The starting design was an antibody Fv modelled against hydroxymethylglutaryl-CoA reductase from an Anaerolineae bacterium, with the target's N-terminus tucked between its heavy and light chains. All structures and outcomes here were computed, with no assay behind them.

Target: MPKVPAFLLKKLYVKDSLRATDDGFSLTIKNTLAPGTITHVRAVVLDGQEIAVERIAIGRGENQRPAVRITPQTPFIFNLNEEAQVWVKGTRLTAGRHQLLVKVTTKEVGDLDIPVEDEYRE

Starting design: VH: QVQLQQSGPELVRPGVSVKISCKGSGHTFTLYVTHWVRQSHVKSLEWIGVIDFGGAITNYNQRFKGKATMTVDKSSSTAYLELARLTSEDSAIYYCSRYDLRDTTGTQYWGQGTTLTVSS VL: DIMLTQSPLSLPVSLGDQASISCRSSQGLLSFQGYNALEWYLQKPGQSPKLLIYKASNRASGVPDRFSGSGSGTDFILKISRVEAEDLGVYYCFQSLQSPYTFGGGTKLEIK

Modelled complex:
């Protein structure tokens, strides 16, 4: 039986949070599971296409951290009930339904793949 | 040593409720999910549902909605399964199973099982 | 609900034999994350079920390497290369692709 069931991972995504940005898009995750320490962002997969980690940032509000700079020595602390944004650069969403996978590594439970399924409206 | 201790066997009449407990030992169970499974002679193994560490997030097998209620007492590291309006078809061995969310080895822990007999 | 059909229902063996147990799913078990959401459990007489294999082919901690899982999509196999007395019991496959999670009907591994 699953250690971290998919229904828990799905609740990390904030519904209707797909947003266009100047050079791509963003989404919001909220930690509804347990206090967490993100030590690595491995990838974002958009509709089956892997997006290079160099095009990814994570943070809160205007404070973006390049995903490549999230390491065990300089982790992203993600407390219970905190929100964070994931930015993807160089790719715009088309209107319609999208499936994403936000692939991270945590100190507490290791690798997690956060599923996102939502409708994007321009 | 990590151990899940379930409450003892229950012999009850139809129509009553029963509450089964599953207590974890040690501090390693402060962050866990608990699965509930039952095993009957007729249907073999059935997954009942899963509840998170905080008890706020549940996922039930639809067949057990209205029959089963899962809760957690965080301070005692104890998960509960309450079964309502019991019939003879609810006679089974009930198991809890847990992971410690901080345990990266993927070790799965099981309780010893709680035998429920519903008899007129 | 995803149905899992196991075969055979009973598998008599001699100690040291190879054993193979089949599990067929009513739909594919490949998750969006790229793995097959299938597990294998052993329940020895008088004991709780115990995880043997997860993600179709990964051995759980402490499981001997004589156990191997394979398959994808709808068809999965558990193999035991040399059956030992401690391997006797009932084997269940289990899917975690979607709720409700479901078990196969079981395969009893027993001595001839």
């Amino acid at each position: 039986m699953p250690k971290v069931p998919a229904f828990l991972l799905k609740k990390l995504y904030v519904k209707d949070s797909l947003r266009a940005t100047d050079d791509g898009f963003s989404l919001t995750i909220k930690n509804t599971l347990a206090p967490g320490t993100i030590t690595h962002v491995r990838a974002v997969v958009l509709d089956g296409q892997e997006i290079a980690v160099e095009r990814i940032a994570i943070g809160r509000g205007e404070n973006q951290r390049p995903a490549v700079r999230i390491t065990p020595q300089t982790p992203f602390i993600f407390n219970l009930n905190e929100e964070a944004q994931v930015w993807v650069k160089g790719t715009r969403l088309t209107a319609g339904r999208h499936q994403l996978l936000v692939k991270v590594t945590t100190k507490e439970v290791g690798d997690l793949d956060i599923p996102v399924e939502d409708e994007y409206r321009e | 040593q990590v151990q899940l201790q379930q409450s003892g066997p229950e012999l009850v009449r139809p129509g009553v409720s029963v509450k089964i407990s599953c207590k974890g030992s040690g501090h390693t169970f402060t962050l866990y999910v608990t699965h509930w499974v039952r095993q009957s002679h007729v249907k073999s193994l059935e997954w009942i549902g899963v509840i998170d560490f905080g008890g706020a997030i549940t996922n039930y097998n639809q067949r057990f909605k209205g029959k089963a209620t899962m809760t957690v007492d965080k301070s005692s590291s104890t998960a509960y399964l309450e079964l309502a309006r019991l019939t003879s078809e609810d006679s089974a061995i009930y198991y809890c199973s847990r992971y410690d969310l901080r345990d990266t080895t993927g070790t799965q822990y099981w309780g010893q099982g709680t035998t429920l007999t519903v008899s007129s | 609900d995803i149905m899992l059909t196991q075969s055979p229902l009973s598998l008599p063996v001699s100690l040291g034999d190879q054993a193979s147990i089949s599990c067929r799913s009513s739909q594919g078990l490949l998750s969006f994350q790229g793995y097959n959401a299938l597990e294998w459990y052993l329940q020895k007489p008088g004991q709780s079920p115990k995880l043997l294999i997860y993600k179709a082919s990964n051995r759980a901690s402490g499981v001997p390497d004589r156990f191997s899982g394979s398959g994808s999509g709808t068809d999965f196999i558990l193999k035991i290369s040399r059956v030992e007395a401690e391997d006797l019991g009932v084997y269940y496959c289990f899917q975690s692709l979607q709720s409700p999670y479901t078990f196969g009907g079981g395969t009893k591994l027993e001595i001839k």

Binder residues carry H: or L: for their chain, target residues have no prefix, and numbering is sequential along each chain. Met1 lay among H:Val37, H:Trp110 and L:Phe94, its backbone hydrogen-bonded to H:Tyr99, L:Glu39 and L:Tyr41. CDR-H2 met the helix bearing Phe7 and Leu8, while CDR-L1 reached the strands around Leu101 and Asp113.

## Trial 1

The first variant was H:Tyr99Arg/H:Arg102Tyr/L:Phe32Glu. H:Tyr99 had lain along Met1, Pro2 and Lys3, H:Arg102 had grazed Glu108, and L:Phe32 had rested on Gln99 and Leu101. With these mutations, the complex was predicted to be far less stable, so the starting design remained the current lead. No reliable pose emerged, possibly because two aromatic contact residues had become charged.

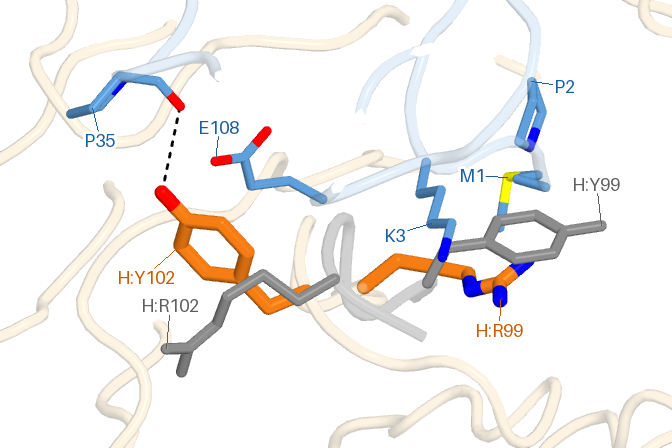
H:Tyr99Arg/H:Arg102Tyr near Met1, Pro2, Lys3 and Glu108, with old side chains gray, new ones orange and target residues blue. Dashes in these pictures mark polar contacts in a single prediction; the text counts only contacts that most of the models share.

## Trial 2

H:Ser97Lys/L:Phe94Met changed two neighbors of Met1, which the serine had brushed and the phenylalanine had pressed against. This variant was expected to bind far less tightly than the current lead. Its placement was uncertain, but lysine may have been costly to bury in that largely nonpolar pocket.

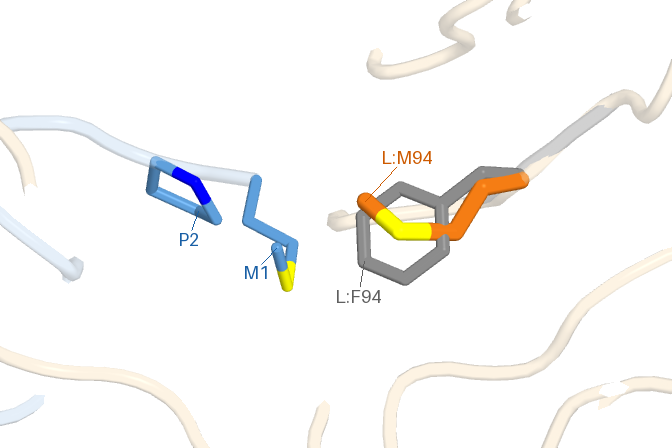
L:Phe94Met beside Met1 and Pro2, with the variant laid onto the earlier pose.

## Trial 3

In H:Val50Asn/L:Gln33His, the valine had touched Pro5 and Phe7, and the glutamine had met Leu101 and hydrogen-bonded to the Asp113 backbone. Against the current lead, the variant lost heavily on predicted affinity. Its contacts could not be assigned; either a polar amide against nonpolar rings or a disturbed hydrogen bond could have contributed.

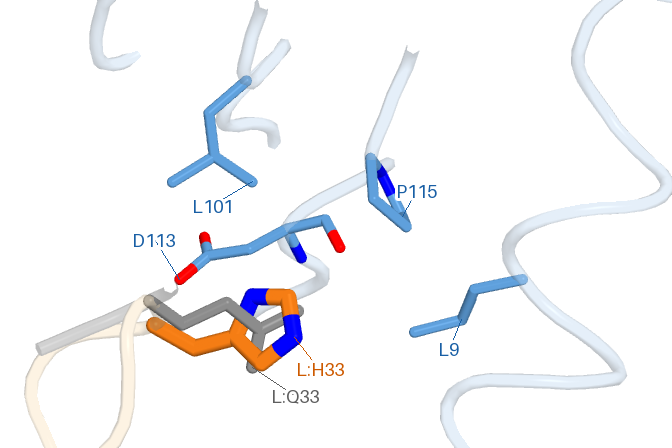
L:Gln33His with Leu9, Leu101, Asp113 and Pro115.

## Trial 4

H:Leu31His/H:Tyr99Ile/H:Gly106Ile replaced a leucine on Ala34, the tyrosine holding Met1, and a glycine at the edge of Lys3. With all three, the modelled complex was less stable than the current lead's and had no dependable pose. Isoleucine cannot form a side-chain hydrogen bond to Met1, which was one plausible cost.

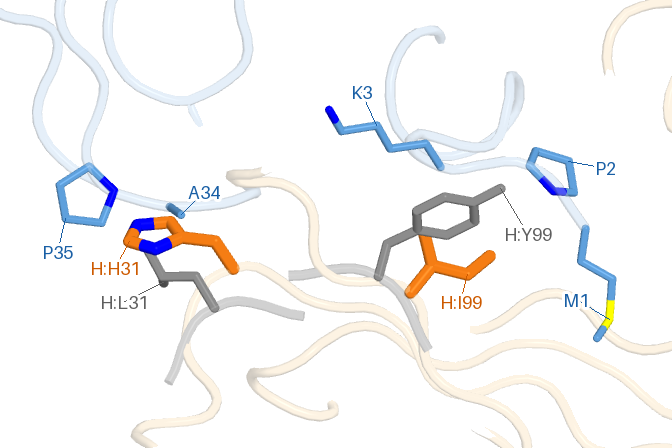
H:Tyr99Ile/H:Leu31His with Met1, Pro2, Lys3 and Ala34.

## Trial 5

H:Tyr99Arg came alone this time, removing the CDR-H3 ring that lined Met1 through Lys3. The variant was predicted to bind less tightly than the current lead. It could not be placed with confidence, but a flexible cation probably sat poorly near Lys3 and the target's amino terminus. The steeper drop in trial 1 suggested that the other mutations there had added harm.

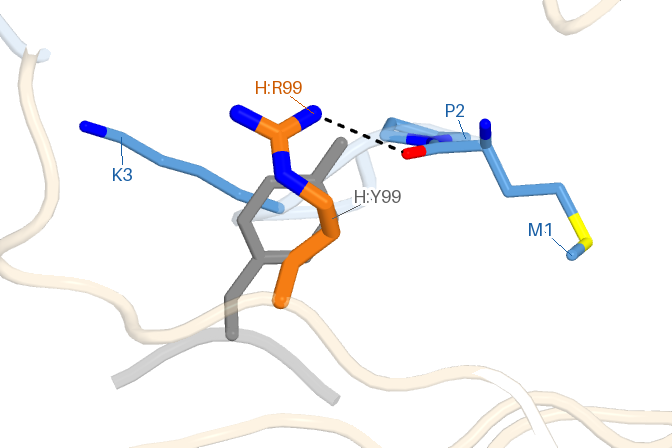
H:Tyr99Arg beside Met1, Pro2 and Lys3.

## Trial 6

H:Asn59Ile/H:Tyr99Phe/H:Gln108Arg altered an asparagine against Phe7, the same tyrosine, and a glutamine that skimmed Met1. On computed affinity, the variant fell far behind the current lead. Its pose was unresolved. Losing the tyrosine hydroxyl may have mattered, though that could not be separated from the other changes.

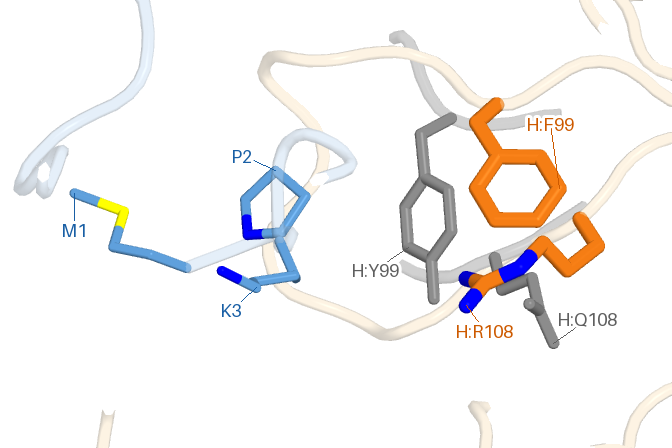
H:Tyr99Phe/H:Gln108Arg around Met1, Pro2 and Lys3.

## Trial 7

Next came H:Arg102Thr/L:Phe32Arg/L:Ser96Lys, at positions that had respectively grazed Glu108, covered Gln99 and Leu101, and touched Pro2. The resulting complex was predicted to be much less stable than the current lead's. No trustworthy contacts were available, but new charges beside nonpolar Leu101 and Pro2 were likely liabilities.

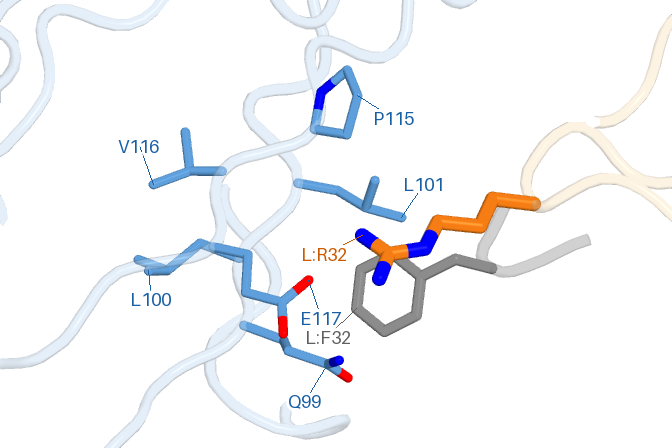
L:Phe32Arg with Gln99, Leu100, Leu101, Pro115 and Val116.

## Trial 8

H:Asn59Val/H:Leu101Arg/H:Gln108Arg changed contacts with Phe7, Lys3 and, marginally, Met1. The variant was expected to bind much less tightly than the current lead. Its position stayed uncertain, although two added arginines near the positively charged N-terminal segment suggested repulsion.

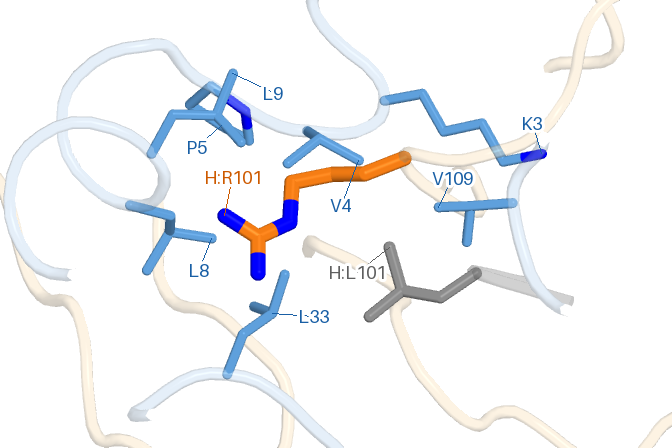
H:Leu101Arg among Lys3, Val4, Leu33 and Val109, with the variant laid onto the earlier pose.

## Trial 9

H:Val50Ala/L:Phe94Trp/L:Tyr101Arg replaced the valine on Pro5 and Phe7, the phenylalanine on Met1, and the tyrosine on Pro2. Against the current lead, it lost on predicted affinity. Without a firm pose, a gap left by alanine, crowding by tryptophan and loss of the ring against Pro2 all remained possible causes.

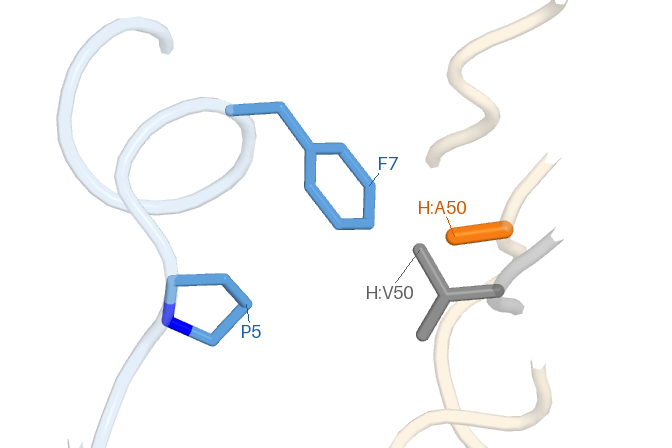
H:Val50Ala beside Pro5 and Phe7.

## Trial 10

L:Ser96Gln lengthened a small CDR-L3 residue that had sat against Pro2. With this mutation alone, the complex was computed to be far less stable than the current lead's. The glutamine could not be located reliably; perhaps its flexible, polar side chain found no hydrogen-bond partner beside the proline.

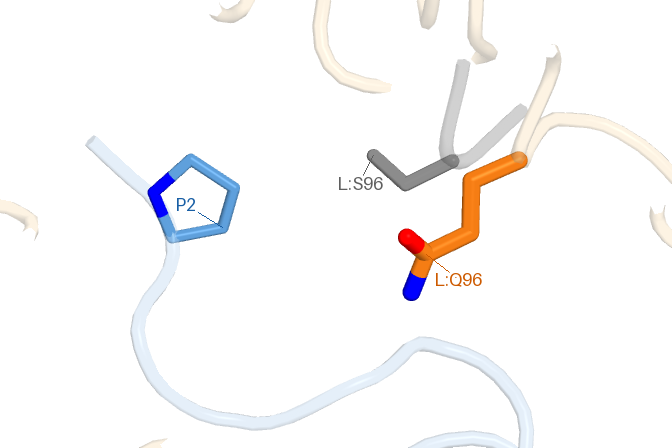
L:Ser96Gln next to Pro2.

## Trial 11

H:Asp52Phe/H:Ile57Glu changed CDR-H2, where the aspartate had scarcely reached Leu8 and the isoleucine had lain against Phe7, Leu8 and Lys11. The variant was predicted to bind far more tightly than the current lead, and it took over that role.

H:Phe52 nestled against Leu8 and Leu33, while H:Glu57 kept only the Phe7 contact. Exchanging a carboxylate for a ring beside two leucines probably buried nonpolar surface more favorably, though neither mutation was tested alone.

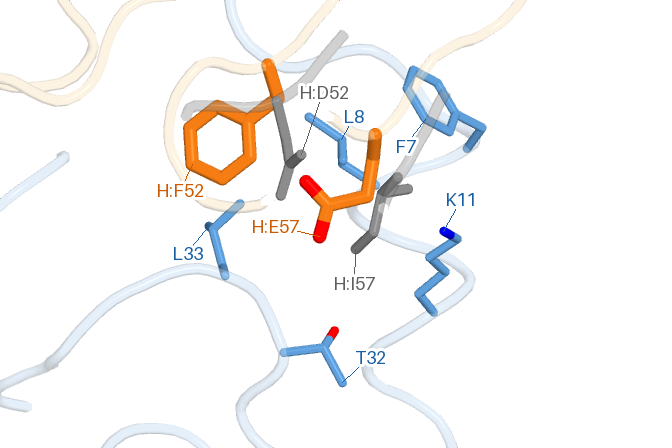
H:Asp52Phe/H:Ile57Glu with Phe7, Leu8, Lys11 and Leu33.

## Trial 12

L:Glu39Ser/L:Tyr101Asn shortened the glutamate hydrogen-bonded to Met1 and the tyrosine resting on Pro2. On modelled affinity, it lost to the current lead by a wide margin. No clear pose was found, and the shorter side chains may have left the target's N-terminus poorly supported.

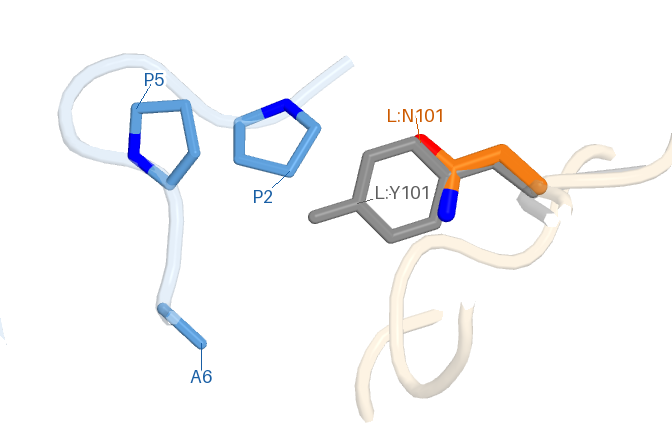
L:Tyr101Asn near Pro2, Pro5 and Ala6, with the variant laid onto the earlier pose.

## Trial 13

H:Val33Ala trimmed a CDR-H1 residue that had leaned on Pro5. With alanine there, the predicted complex was far less stable than the current lead's. Its geometry was uncertain, but so large a cost for two methyl groups suggested that valine had fitted the proline closely.

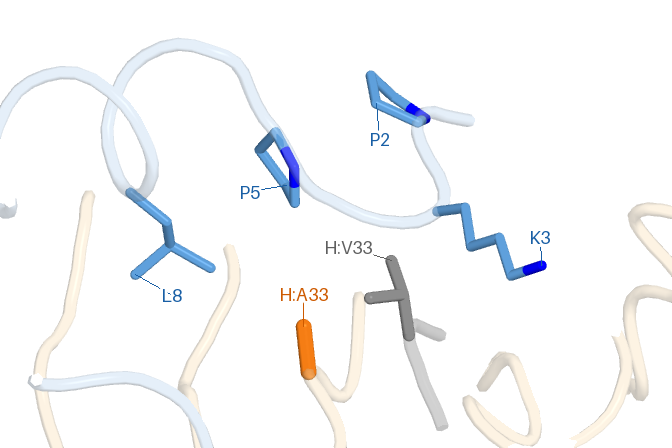
H:Val33Ala with Pro2, Lys3, Pro5 and Leu8.

## Trial 14

H:Gly54Phe added a side chain at a CDR-H2 position with no consistent target contact. The variant was expected to bind more tightly than the current lead, and the mutation was carried forward.

The ring lay across Leu33, Ala34 and Pro35, and likely helped by covering this nonpolar loop. Elsewhere, H:Leu101 gained contact with Val4, while L:Gln33 stopped resting against Asp113.

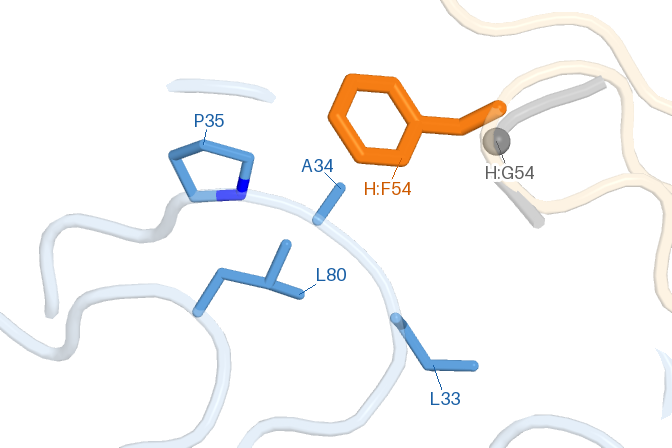
H:Gly54Phe with Leu33, Ala34, Pro35 and Leu80.

## Trial 15

H:Thr34Ile/H:Tyr99His/L:Ser96Tyr changed a threonine with no lasting target contact, the tyrosine along Met1 through Lys3, and the serine on Pro2. The variant won on predicted affinity and became the current lead.

H:His99 kept the Met1 backbone hydrogen bond and touched Met1 and Lys3, L:Tyr96 met Pro2, and H:Ile34 stayed off the target. H:Val33 gained Lys3, H:His35 gained packing against Pro2, and H:Leu101 traded Lys3 for Leu33, while H:Trp47 and L:Glu39 lost packing against Met1.

Unlike the earlier replacements for H:Tyr99, histidine offered both a ring and a hydrogen-bonding group. Likewise, the flat face of L:Tyr96 may have suited proline better than glutamine or lysine had. No single mutation could be credited, however.

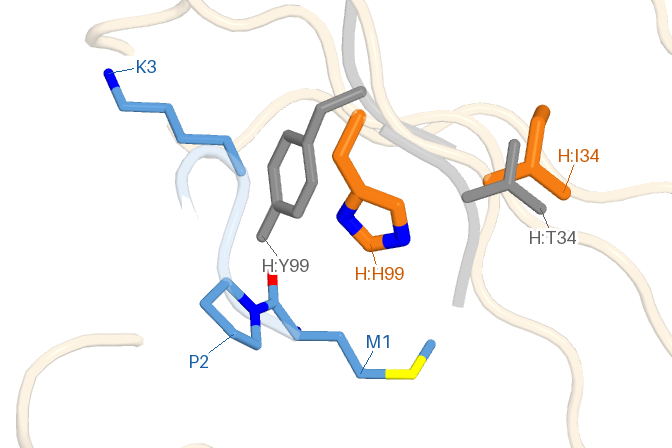
H:Tyr99His/H:Thr34Ile with Met1, Pro2 and Lys3.

## Trial 16

In H:Phe52Met/H:Ser97Leu/H:Arg102Glu, the phenylalanine had covered Leu8 and Leu33, and the serine had brushed Met1. The arginine by then touched Val109 and hydrogen-bonded to the Lys107 backbone. With these mutations, the complex was predicted to be far less stable, and the current lead stood.

H:Met52 kept both leucine contacts and H:Leu97 met Met1, but H:Glu102 only grazed Glu108. H:Glu57 moved from Phe7 to Lys11, H:Leu101 gained a backbone hydrogen bond to Lys3, and Met1 packing shifted from H:His99 to L:Phe103. Losing the arginine's contacts and placing an acid near Glu108 may have hurt, as may crowding around Met1.

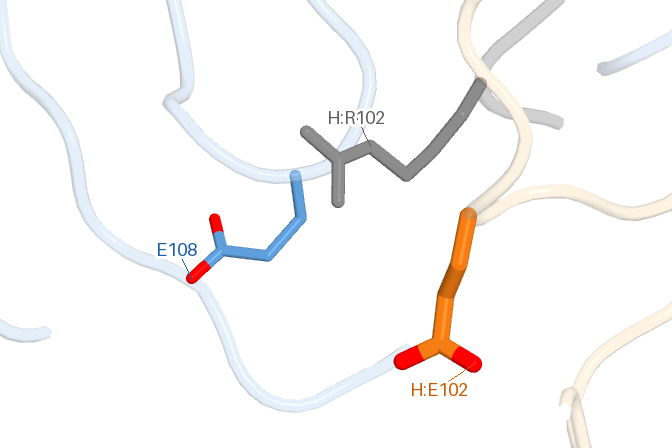
H:Arg102Glu near Glu108, with the old binder laid onto the new pose.

## Trial 17

H:His35Trp/L:Tyr96Leu replaced the tyrosine on Pro2 and a histidine that had touched Met1 and Pro2 and hydrogen-bonded to the latter's backbone. The variant was modelled as binding less tightly than the current lead and was not kept.

H:Trp35 made no persistent contact, and L:Leu96 met Met1 instead of Pro2. H:Val33, H:Val37 and H:Val50 lost Lys3, Met1 and Pro5, respectively, suggesting that the N-terminal segment had shifted in its groove.

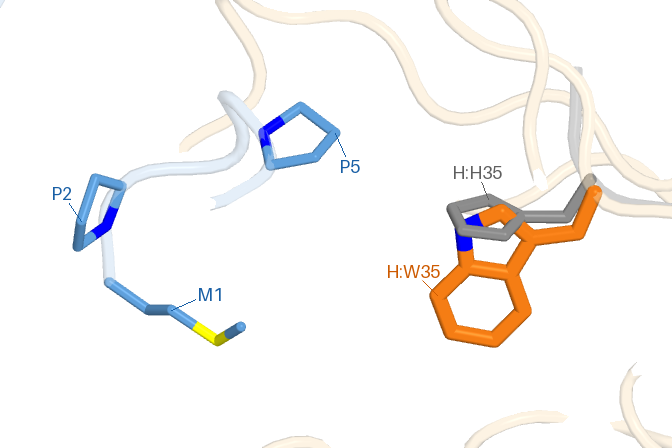
H:His35Trp with Met1, Pro2 and Pro5.

## The final design

The best design came from trial 15 and carried H:Thr34Ile/H:Asp52Phe/H:Gly54Phe/H:Ile57Glu/H:Tyr99His/L:Ser96Tyr. It was predicted to bind far better than the start, with a confidently modelled interface.

Final design: VH: QVQLQQSGPELVRPGVSVKISCKGSGHTFTLYVIHWVRQSHVKSLEWIGVIFFFGAETNYNQRFKGKATMTVDKSSSTAYLELARLTSEDSAIYYCSRHDLRDTTGTQYWGQGTTLTVSS VL: DIMLTQSPLSLPVSLGDQASISCRSSQGLLSFQGYNALEWYLQKPGQSPKLLIYKASNRASGVPDRFSGSGSGTDFILKISRVEAEDLGVYYCFQYLQSPYTFGGGTKLEIK

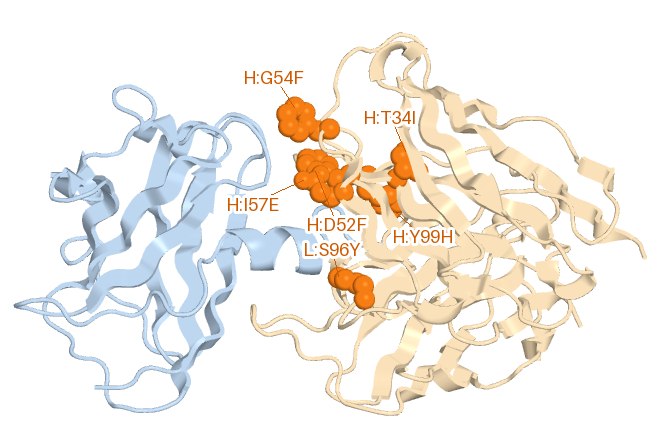
The whole final complex, with the target pale blue, the binder pale orange and side chains that differ from the start as orange spheres.

The predictions favored a close-fitting groove for the target's N-terminus. That meant nonpolar walls around Met1 (H:Val37, H:Trp110 and L:Phe94), hydrogen-bond partners for the Met1 and Pro2 backbone (H:His35, H:His99, L:Glu39 and L:Tyr41), and aromatic faces against Pro2 (L:Tyr96 and L:Tyr101). Beyond the groove, they favored H:Val33 and H:Val50 on Pro5, and the rings of H:Phe52 and H:Phe54 over Leu8 and the Leu33 to Pro35 loop. L:Phe32 covered the strands, and H:Arg102 reached the Lys107 backbone.

Single mutations argued against shrinking H:Val33, or placing arginine at H:99 or glutamine at L:96. Combined mutations argued, less directly, against adding positive charge near Met1 through Lys3, removing backbone hydrogen bonds, or swapping aromatic contacts for charged ones. Overall, the predictions favored preserving the hold on the N-terminus while extending aromatic cover over the nonpolar surface beside it.